# An antibody on the helical face of a glutamate synthase domain

The surface this antibody covers centres on a helix, with small side chains in the middle and an aspartate toward each end. Beside it lie a second helix, a loop tyrosine and basic strand residues. The target is a glutamate synthase central-N domain-containing protein from Rhabditida.

Target sequence: MMLSYLQVLKRTTYKGWRTKVIDIVYPTQHDSKGLVPALDRICSEACAAALDGYQVIVLSDRRVCRQLVAISPLLALGAVHQCLLKQQLRMKVAFSMIIYG

Starting antibody Fv: VH: DVQLQESGPSLVKPSQTLSLTCSVTGDSITNDAWSWIRKFPGNRLEYMGYVLSERYASYNPSLKSRISITRDTSKNQYYLDLNSVTTEDTATYYCANRRMEYWGQGTLVTVSA VL: DIVLTQSPATLSVTPGNSVSLSCRASQSIGDELHWYQQKSHESPRLLIKYTSELLSGIPSRFSGSGSGTDFTLSINSVETEDFGMYFCQQRKTTPWTFGGGTKLEIK

In silico complex, binder last:
């Protein structure tokens, strides 16, 4: 998905395309109790990015380690999509999802 | 044109809650996210946090247990509450939109017995 | 937290001369460095976003450059209205942080 957006950017002369990377990880020690707060953080960051004029939101699990667990990328994407719709911001951004391994 | 105006007390006693209001004119506060920034004596600036909606706000971790930023869309205002203040919270407090393109005039708050 | 170190702390200049103000980050921030001006008794004013993008209404004598950890604000032919404080700010990593400022004063 991200490669497709990069190819589109290479074909346009539009300047000012900006990408906001949002980490979809939270502390392992929070276990299941960390999920809802992490989703709220991710949604808040996505809405803020849309208001800030970023055109692409990338959900990234690159920081996964022993201390940080990743939220399901599909769950994070669904939550962000619905949050942006409820704030009437969905049309301002394109999504991309990069899973770093 | 968007304009921001801070209001609130200029003097607060230690251990009390500092409460400030930012009144926004020229646009609805629902169209942006809204920040508080403070400037300490000695010209050090600190980004305190922002509010986006009744559900979404984000705070500087150094303040997270003491700070609350909220809004009232019917009054087109947003608010700073900072609990348990000390003399080290003496600063000029600014409201601004999230991208910090629009700023209030700033209000000096002194914390002293 | 990302520390931004601004130098020099004070810069004295005769109007008409050009100056450069430095901002160095403790780790890479890409191009997410922004510059503010604050004159006496005024609120901060955003001059430059994303290292080099001048805001509308900012005179073209202001320019920004750099990337990664080293950033520069340049003022070509300083005018008397330009004296005051200049702050850099990073927006790459929360919490967003400011530099300690450079005071631009008349020589």
């Amino acid at each position: 998905m991200m490669l497709s957006y990069l190819q589109v950017l290479k074909r346009t002369t539009y300047k000012g395309w900006r990408t906001k990377v949002i980490d979809i990880v939270y502390p392992t020690q929070h276990d299941s109790k960390g999920l809802v707060p992490a989703l709220d953080r991710i949604c808040s960051e996505a809405c803020a990015a849309a208001l800030d004029g970023y055109q692409v939101i990338v959900l990234s699990d690159r920081r996964v380690c022993r201390q940080l667990v990743a939220i399901s990328p599909l769950l994070a994407l669904g939550a962000v999509h619905q949050c942006l719709l409820k704030q009437q911001l969905r049309m301002k951004v394109a999504f991309s999802m990069i899973i770093y391994g | 044109d968007v304009q921001l105006q801070e209001s609130g007390p200029s003097l607060v006693k230690p251990s009390q809650t500092l409460s400030l209001t930012c009144s926004v004119t020229g646009d609805s506060i629902t169209n942006d996210a809204w920040s508080w920034i403070r400037k300490f004596p000695g010209n050090r600036l600190e980004y305190m946090g922002y509010v986006l909606s009744e559900r979404y706000a984000s705070y500087n971790p150094s303040l997270k247990s003491r700070i609350s930023i909220t809004r009232d869309t019917s009054k087109n205002q947003y608010y700073l509450d900072l609990n348990s203040v000390t003399t080290e919270d003496t600063a000029t407090y600014y409201c601004a939109n999230r991208r910090m393109e629009y700023w209030g005039q700033g209000t000096l708050v002194t914390v002293s017995a | 937290d990302i520390v931004l170190t601004q130098s020099p702390a004070t810069l004295s200049v005769t109007p008409g001369n050009s100056v450069s103000l430095s901002c160095r980050a403790s780790q890479s921030i890409g191009d997410e460095l922004h510059w503010y001006q604050q004159k006496s008794h005024e609120s901060p004013r955003l001059l430059i976003k994303y290292t080099s993008e001048l805001l509308s209404g900012i005179p073209s004598r202001f320019s920004g450059s750099g990337s990664g950890t080293d950033f520069t604000l340049s003022i070509n032919s300083v005018e008397t209205e330009d004296f005051g404080m200049y702050f850099c700010q990073q927006r790459k990593t929360t919490p967003w942080t400011f530099g300690g400022g450079t005071k631009l004063e008349i020589k």

All structures and outcomes here are computed, and none has been tested in the lab. Numbering is sequential along each chain rather than following an antibody scheme. Each step modifies the best design so far, and only improvements carry forward.

## The CDR-H2 and CDR-L2 loops

Step 1. What does heavy-chain Leu52→Ile do?

Prediction: it scores level with the start. Leucine rests against target Cys47, Ala48 and Leu51, while isoleucine trades Leu51 for Ser44. Either hydrophobic shape seems to suit this patch.

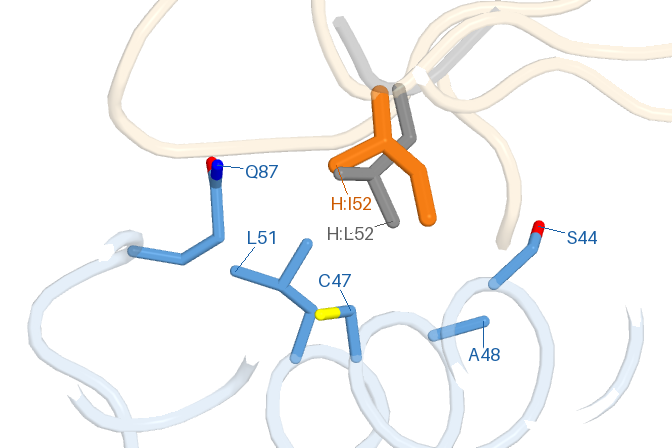
Heavy-chain Leu52→Ile near Ser44, Cys47, Ala48 and Leu51, with the old side chain gray, the new orange and the target blue. These views use one predicted model apiece and draw its polar contacts as dashes; the text counts only contacts that most of the models share.

Step 2. How does light-chain Tyr50→His fare?

Prediction: the swap is harmless but brings no gain. Histidine keeps tyrosine's packing against target Arg18 and hydrogen-bonds to it instead of target Tyr54. Light-chain Glu32 also gains a salt bridge to that arginine, so the exchanges may balance.

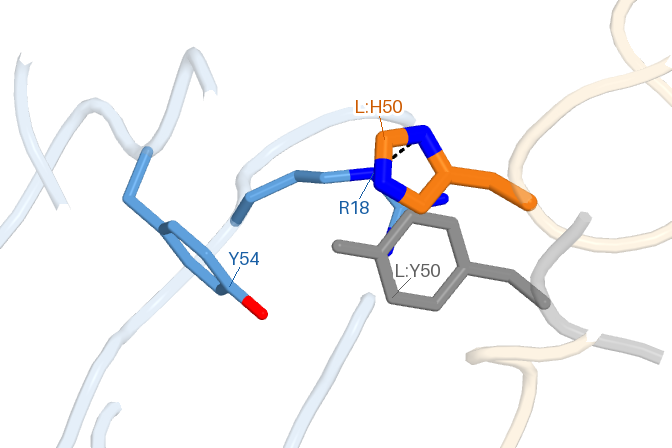
Light-chain Tyr50→His beside target Arg18 and Tyr54.

Step 3. What about heavy-chain Tyr50→Pro with heavy-chain Tyr56→His?

Prediction: the pair scores far below the start. The first tyrosine hydrogen-bonds to target Ser44 and covers Ala48, and the second lies across target Asp40, Cys43, Ser44 and Cys83. The variant cannot be placed reliably. Lost packing or a backbone strained by proline could contribute.

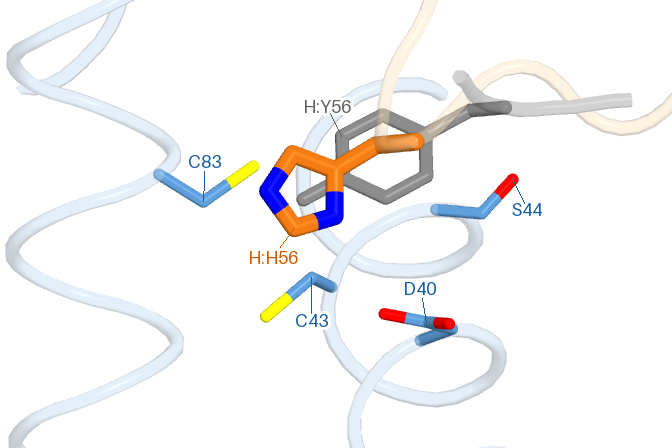
Heavy-chain Tyr56→His near target Asp40, Cys43, Ser44 and Cys83.

Step 4. What follows from heavy-chain Arg55→Asn?

Prediction: it is harmful. Arginine forms a salt bridge with target Asp40, which the shorter, neutral asparagine cannot do. That may explain the drop, though the new binding geometry is uncertain.

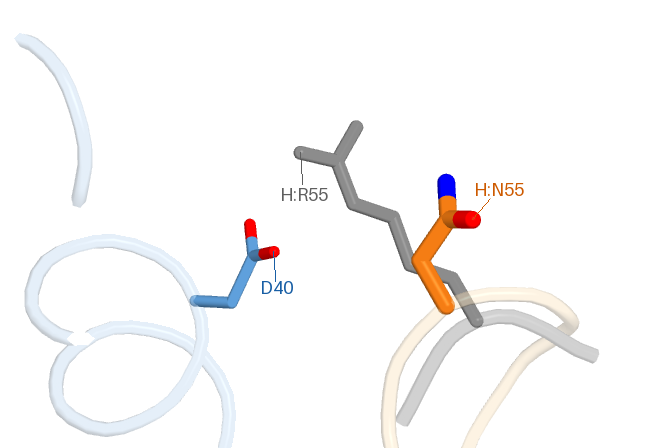
Heavy-chain Arg55→Asn beside target Asp40.

Step 5. How do heavy-chain Ser58→Arg and light-chain Thr94→Ser fare together?

Prediction: they score above the start, and both carry forward. Where serine has no stable contact, arginine reaches target Arg41 and Ser44. Its packing may outweigh the nearby like charge, although no variant separates the two swaps. Light-chain position 94 has no consistent partner either way. Meanwhile, heavy-chain Tyr50 loses a hydrogen bond to target Ser44, and heavy-chain Leu52 and Arg98 leave target Ala48.

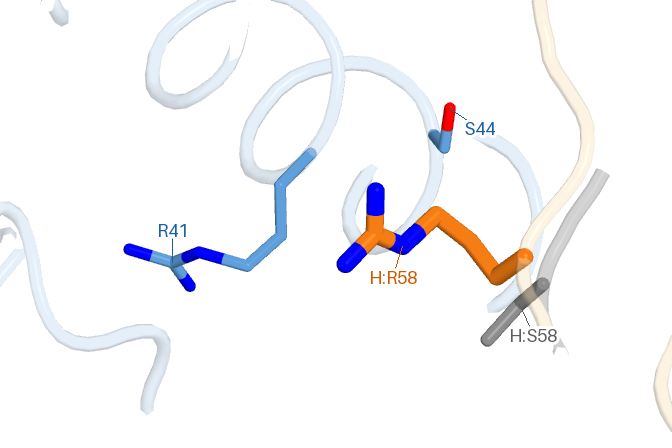
Heavy-chain Ser58→Arg beside target Arg41 and Ser44.

## CDR-H3 and the surrounding loops

Step 6. What happens with heavy-chain Asp32→Phe and Arg99→Tyr?

Prediction: they score far below the best design so far. The aspartate only grazes target Leu51, but the arginine hydrogen-bonds to that residue's backbone and rests on target Asp52. With two new rings, the antibody sits differently, phenylalanine brushing target Gln87 and tyrosine skimming Gln88, Leu89 and Lys92. The original fit may not accommodate them.

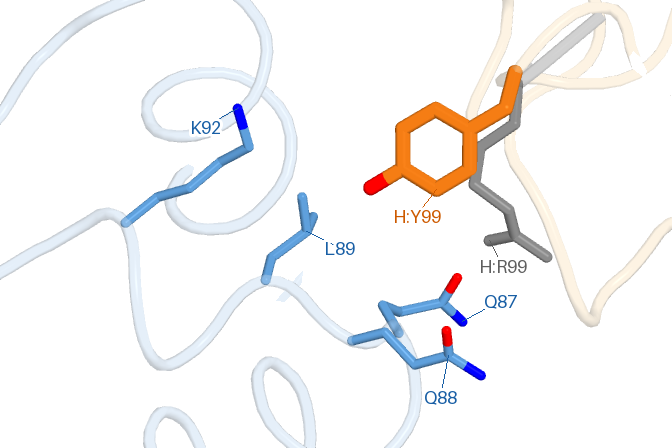
Heavy-chain Arg99→Tyr near target Gln88, Leu89 and Lys92, with the old binder overlaid on the new pose.

Step 7. What do heavy-chain Tyr56→Gly and light-chain Glu32→Asn do?

Prediction: together they are harmful. Tyrosine covers target Cys43, Ser44 and Cys83, whereas glycine hardly reaches Ser44. Asparagine keeps glutamate's hydrogen bond to target Tyr54 but not its packing. Heavy-chain Leu52 and Arg98 also lose packing, suggesting a looser interface.

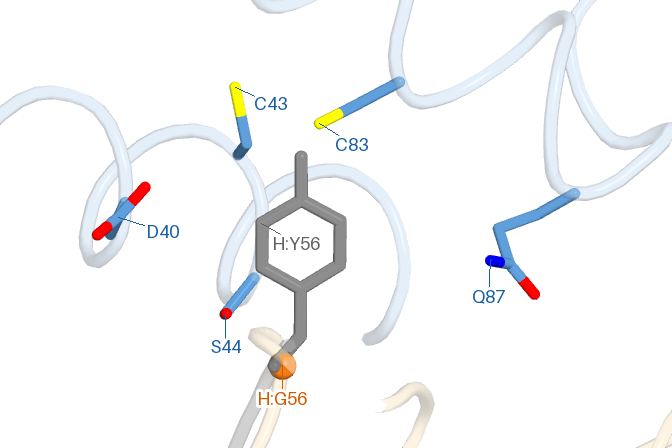
Heavy-chain Tyr56→Gly near target Cys43, Ser44 and Cys83.

Step 8. How about heavy-chain Arg58→Ser with heavy-chain Arg98→Tyr?

Prediction: this is very harmful. The first swap removes the long side chain lying on target Arg41 and Ser44. The second removes the charge paired with target Asp52. Both losses may matter, but no dependable arrangement emerges to show the new contacts.

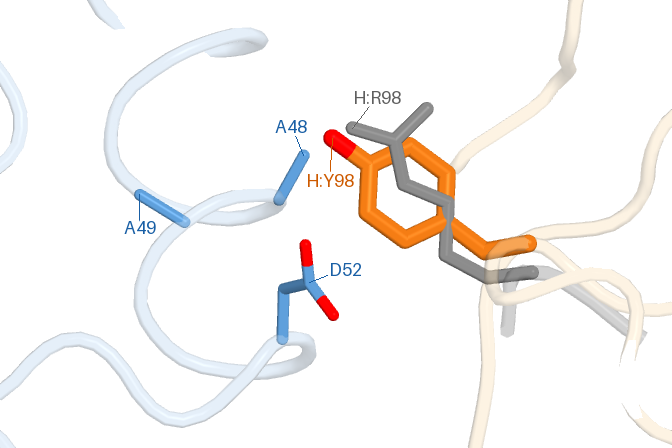
Heavy-chain Arg98→Tyr near target Ala48, Ala49 and Asp52.

Step 9. And heavy-chain Arg98→Lys with light-chain Trp96→Asn?

Prediction: the pair scores below the best design so far. Lysine preserves the salt bridge to target Asp52 but loses arginine's packing there. Asparagine gives up tryptophan's faint touch on the same residue. Shape may matter alongside charge, or the tryptophan may support neighbouring loops.

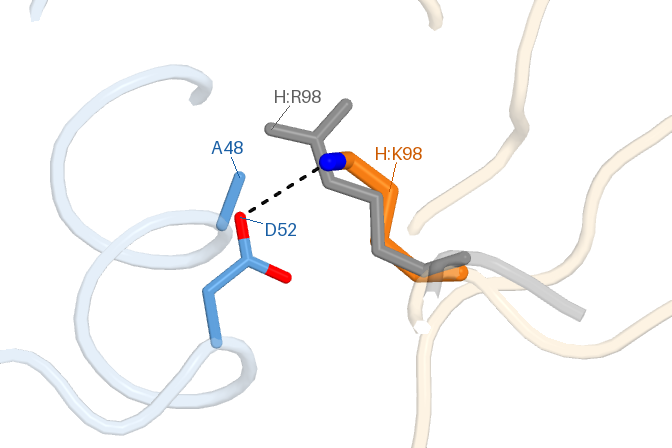
Heavy-chain Arg98→Lys beside target Ala48 and Asp52.

## The helix face and its borders

Step 10. What comes of heavy-chain Leu52→Ile with light-chain Lys92→Glu?

Prediction: the combination is helpful, and both swaps are kept. Isoleucine retains target Cys47 and Leu51 and exchanges Gln87 for Ala48. Light-chain position 92 trades a backbone hydrogen bond to target Lys20 for a salt bridge with Lys10. Elsewhere, light-chain Tyr50 gains a hydrogen bond to target Tyr54, while heavy-chain Tyr50 loses one to the target's Ser44 backbone. Isoleucine alone is neutral in step 1, hinting that an acid suits this basic flank, though the background differs.

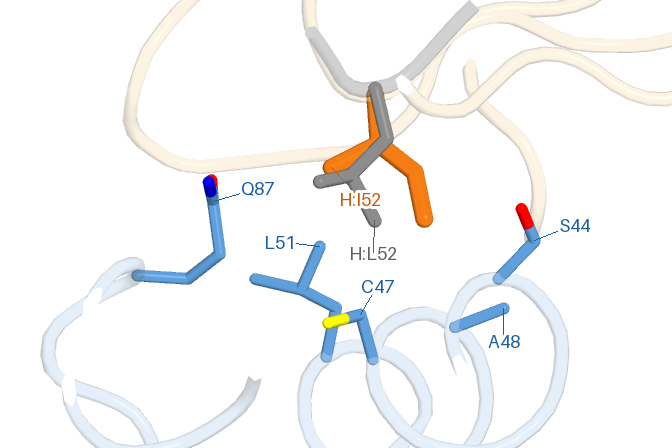
Heavy-chain Leu52→Ile near target Cys47, Ala48, Leu51 and Gln87.

Step 11. What does heavy-chain Ala57→His do?

Prediction: it scores above the best design so far and carries forward. Both residues merely brush target Ser44, so direct contact does not explain the gain. Heavy-chain Tyr50 recovers its hydrogen bond to that serine's backbone, perhaps through a small loop adjustment.

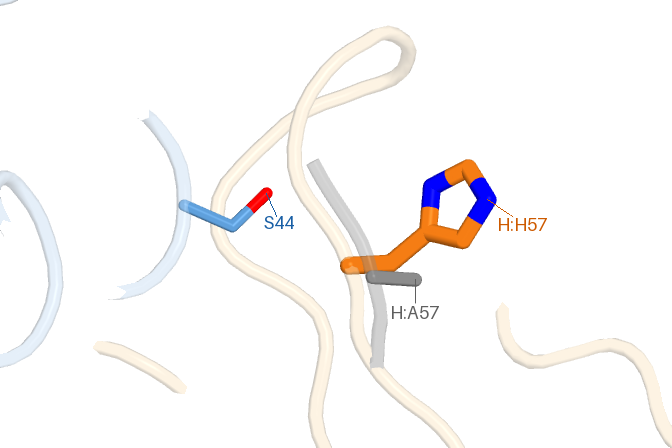
Heavy-chain Ala57→His beside target Ser44.

Step 12. How do heavy-chain Tyr56→Glu and Arg98→Lys fare?

Prediction: they are very harmful. The tyrosine spans target Cys43, Ser44, Cys83 and Gln87, while the arginine covers target Ala48 and pairs with Asp52. The variant's placement is unresolved. Glutamate probably suits the ring's partly nonpolar site poorly, but the lysine may share responsibility.

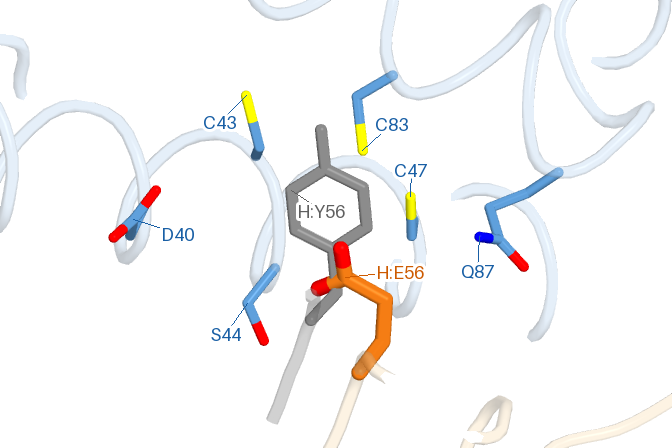
Heavy-chain Tyr56→Glu near target Cys43, Ser44, Cys83 and Gln87.

Step 13. What about heavy-chain Ser53→Asn with light-chain Tyr50→Gly?

Prediction: this design scores below the best so far. Asparagine turns a glancing contact with target Gln87 into a hydrogen bond. Glycine, however, loses tyrosine's packing on target Arg18 and Tyr54 and its hydrogen bond to the latter. Light-chain Asp31 and Glu53 lose their salt bridges to that arginine, although light-chain Glu32 gains one. The ring may help organise this charged cluster.

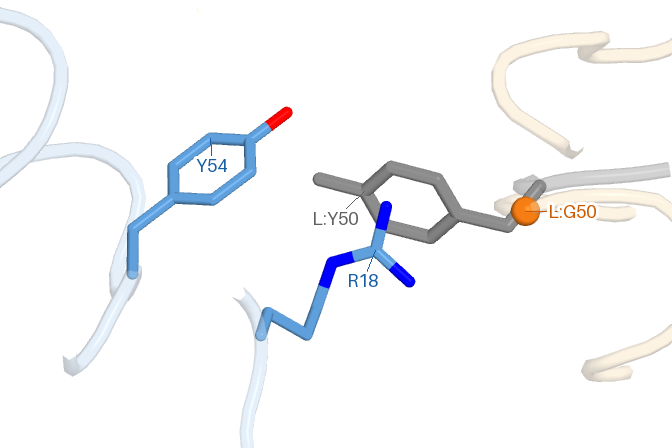
Light-chain Tyr50→Gly beside target Arg18 and Tyr54.

## Along CDR-H2 and CDR-L1

Step 14. What follows from heavy-chain Tyr50→Phe?

Prediction: it is harmless, with no gain to carry forward. Phenylalanine still covers target Ala48 but cannot hydrogen-bond to the Ser44 backbone. The hydroxyl therefore seems dispensable here.

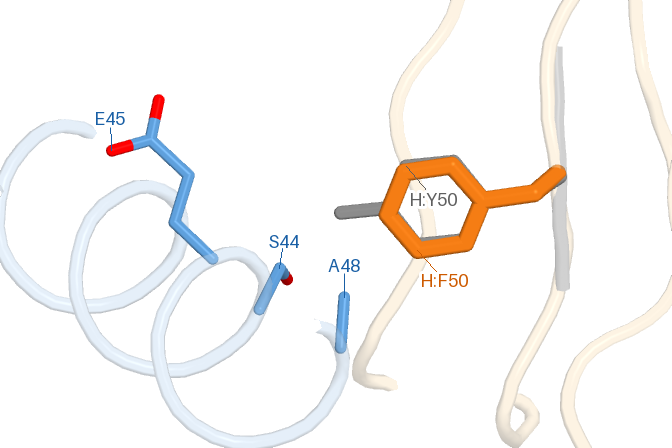
Heavy-chain Tyr50→Phe near target Ser44, Glu45 and Ala48.

Step 15. How does light-chain Gly30→Asp fare?

Prediction: it scores about level, so glycine stays. Aspartate adds a salt bridge to target Lys10 where glycine has no lasting contact. At the interface edge, such a pair may barely repay the cost of shedding water.

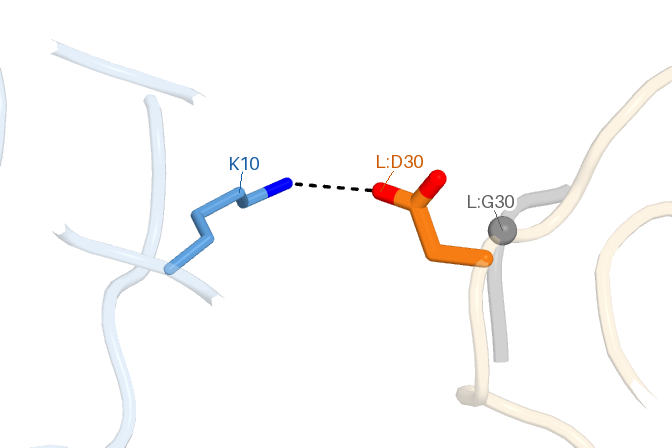
Light-chain Gly30→Asp beside target Lys10.

Step 16. What does heavy-chain Tyr56→Ser do?

Prediction: the swap is harmful. Serine hydrogen-bonds to target Ser44 but gives up the ring's packing across Cys43, Ser44, Cys83 and Gln87. This single swap suggests that broad coverage matters more here than a small polar contact.

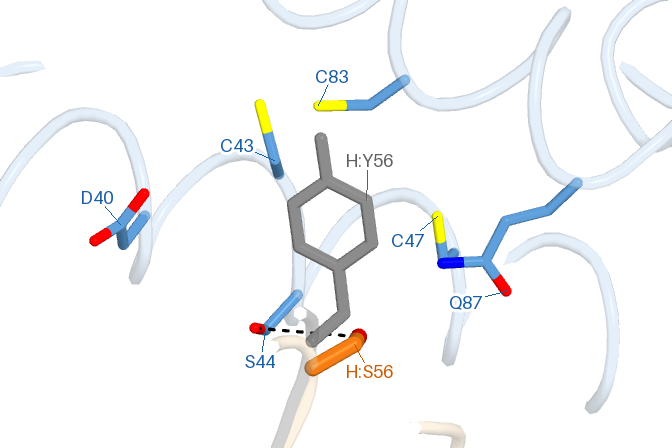
Heavy-chain Tyr56→Ser near target Cys43, Ser44, Cys83 and Gln87.

Step 17. What happens with heavy-chain Ser53→Gly?

Prediction: it scores far below the best design so far. Either residue only skims target Gln87, which leaves the drop unexplained locally. Heavy-chain Tyr50 loses its hold on target Ser44 and Ala48, even as heavy-chain Arg58 gains a salt bridge to target Glu45. Glycine's flexibility may let the loop shift.

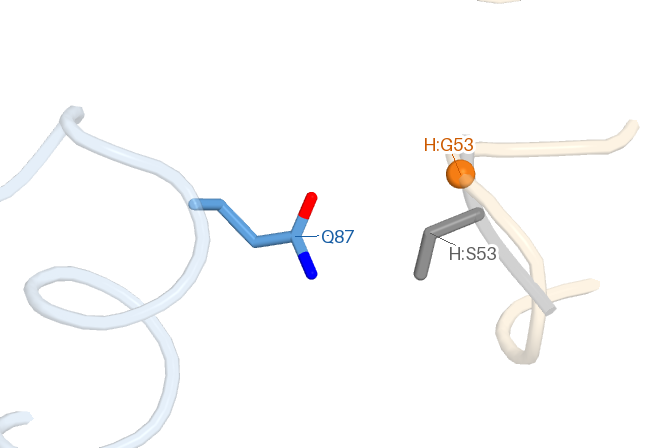
Heavy-chain Ser53→Gly beside target Gln87.

## The whole interface

The best design overall comes from step 11. It carries heavy-chain Leu52→Ile, Ala57→His and Ser58→Arg, plus light-chain Lys92→Glu and Thr94→Ser. It scores far above the start, with moderate confidence in its predicted interface.

Final design: VH: DVQLQESGPSLVKPSQTLSLTCSVTGDSITNDAWSWIRKFPGNRLEYMGYVISERYHRYNPSLKSRISITRDTSKNQYYLDLNSVTTEDTATYYCANRRMEYWGQGTLVTVSA VL: DIVLTQSPATLSVTPGNSVSLSCRASQSIGDELHWYQQKSHESPRLLIKYTSELLSGIPSRFSGSGSGTDFTLSINSVETEDFGMYFCQQRETSPWTFGGGTKLEIK

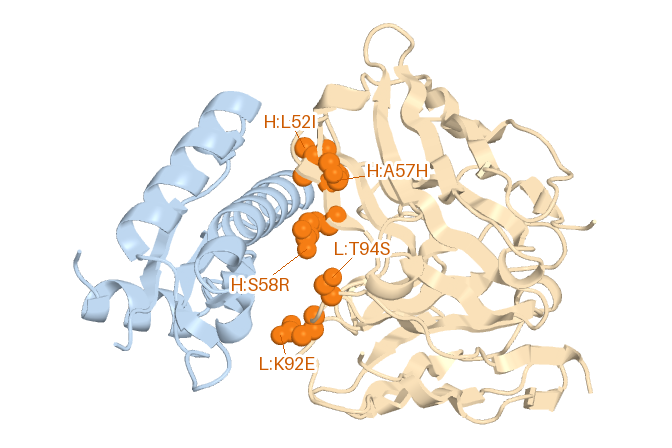
The final complex, with the target pale blue, the antibody pale orange and changed side chains as orange spheres.

On the target's helical face, the predictions favor broad packing from the heavy chain: tyrosine at 56, an aromatic ring at 50, a branched hydrophobic residue at 52 and probably arginine at 58. Heavy-chain Arg98 and Arg99 hold the helix end at target Leu51 and Asp52. Heavy-chain Ser53 and His57 are favored despite little direct contact.

From the light chain, the predictions favor a ring at 50 among acidic Asp31, Glu32 and Glu53, facing target Arg18 and Tyr54, and probably an acid at light-chain position 92. They argue against shrinking heavy-chain Tyr56 or placing glycine at heavy-chain position 53. They also suggest caution in replacing the heavy-chain arginines, including Arg55, and in assuming that an extra salt bridge will improve a design.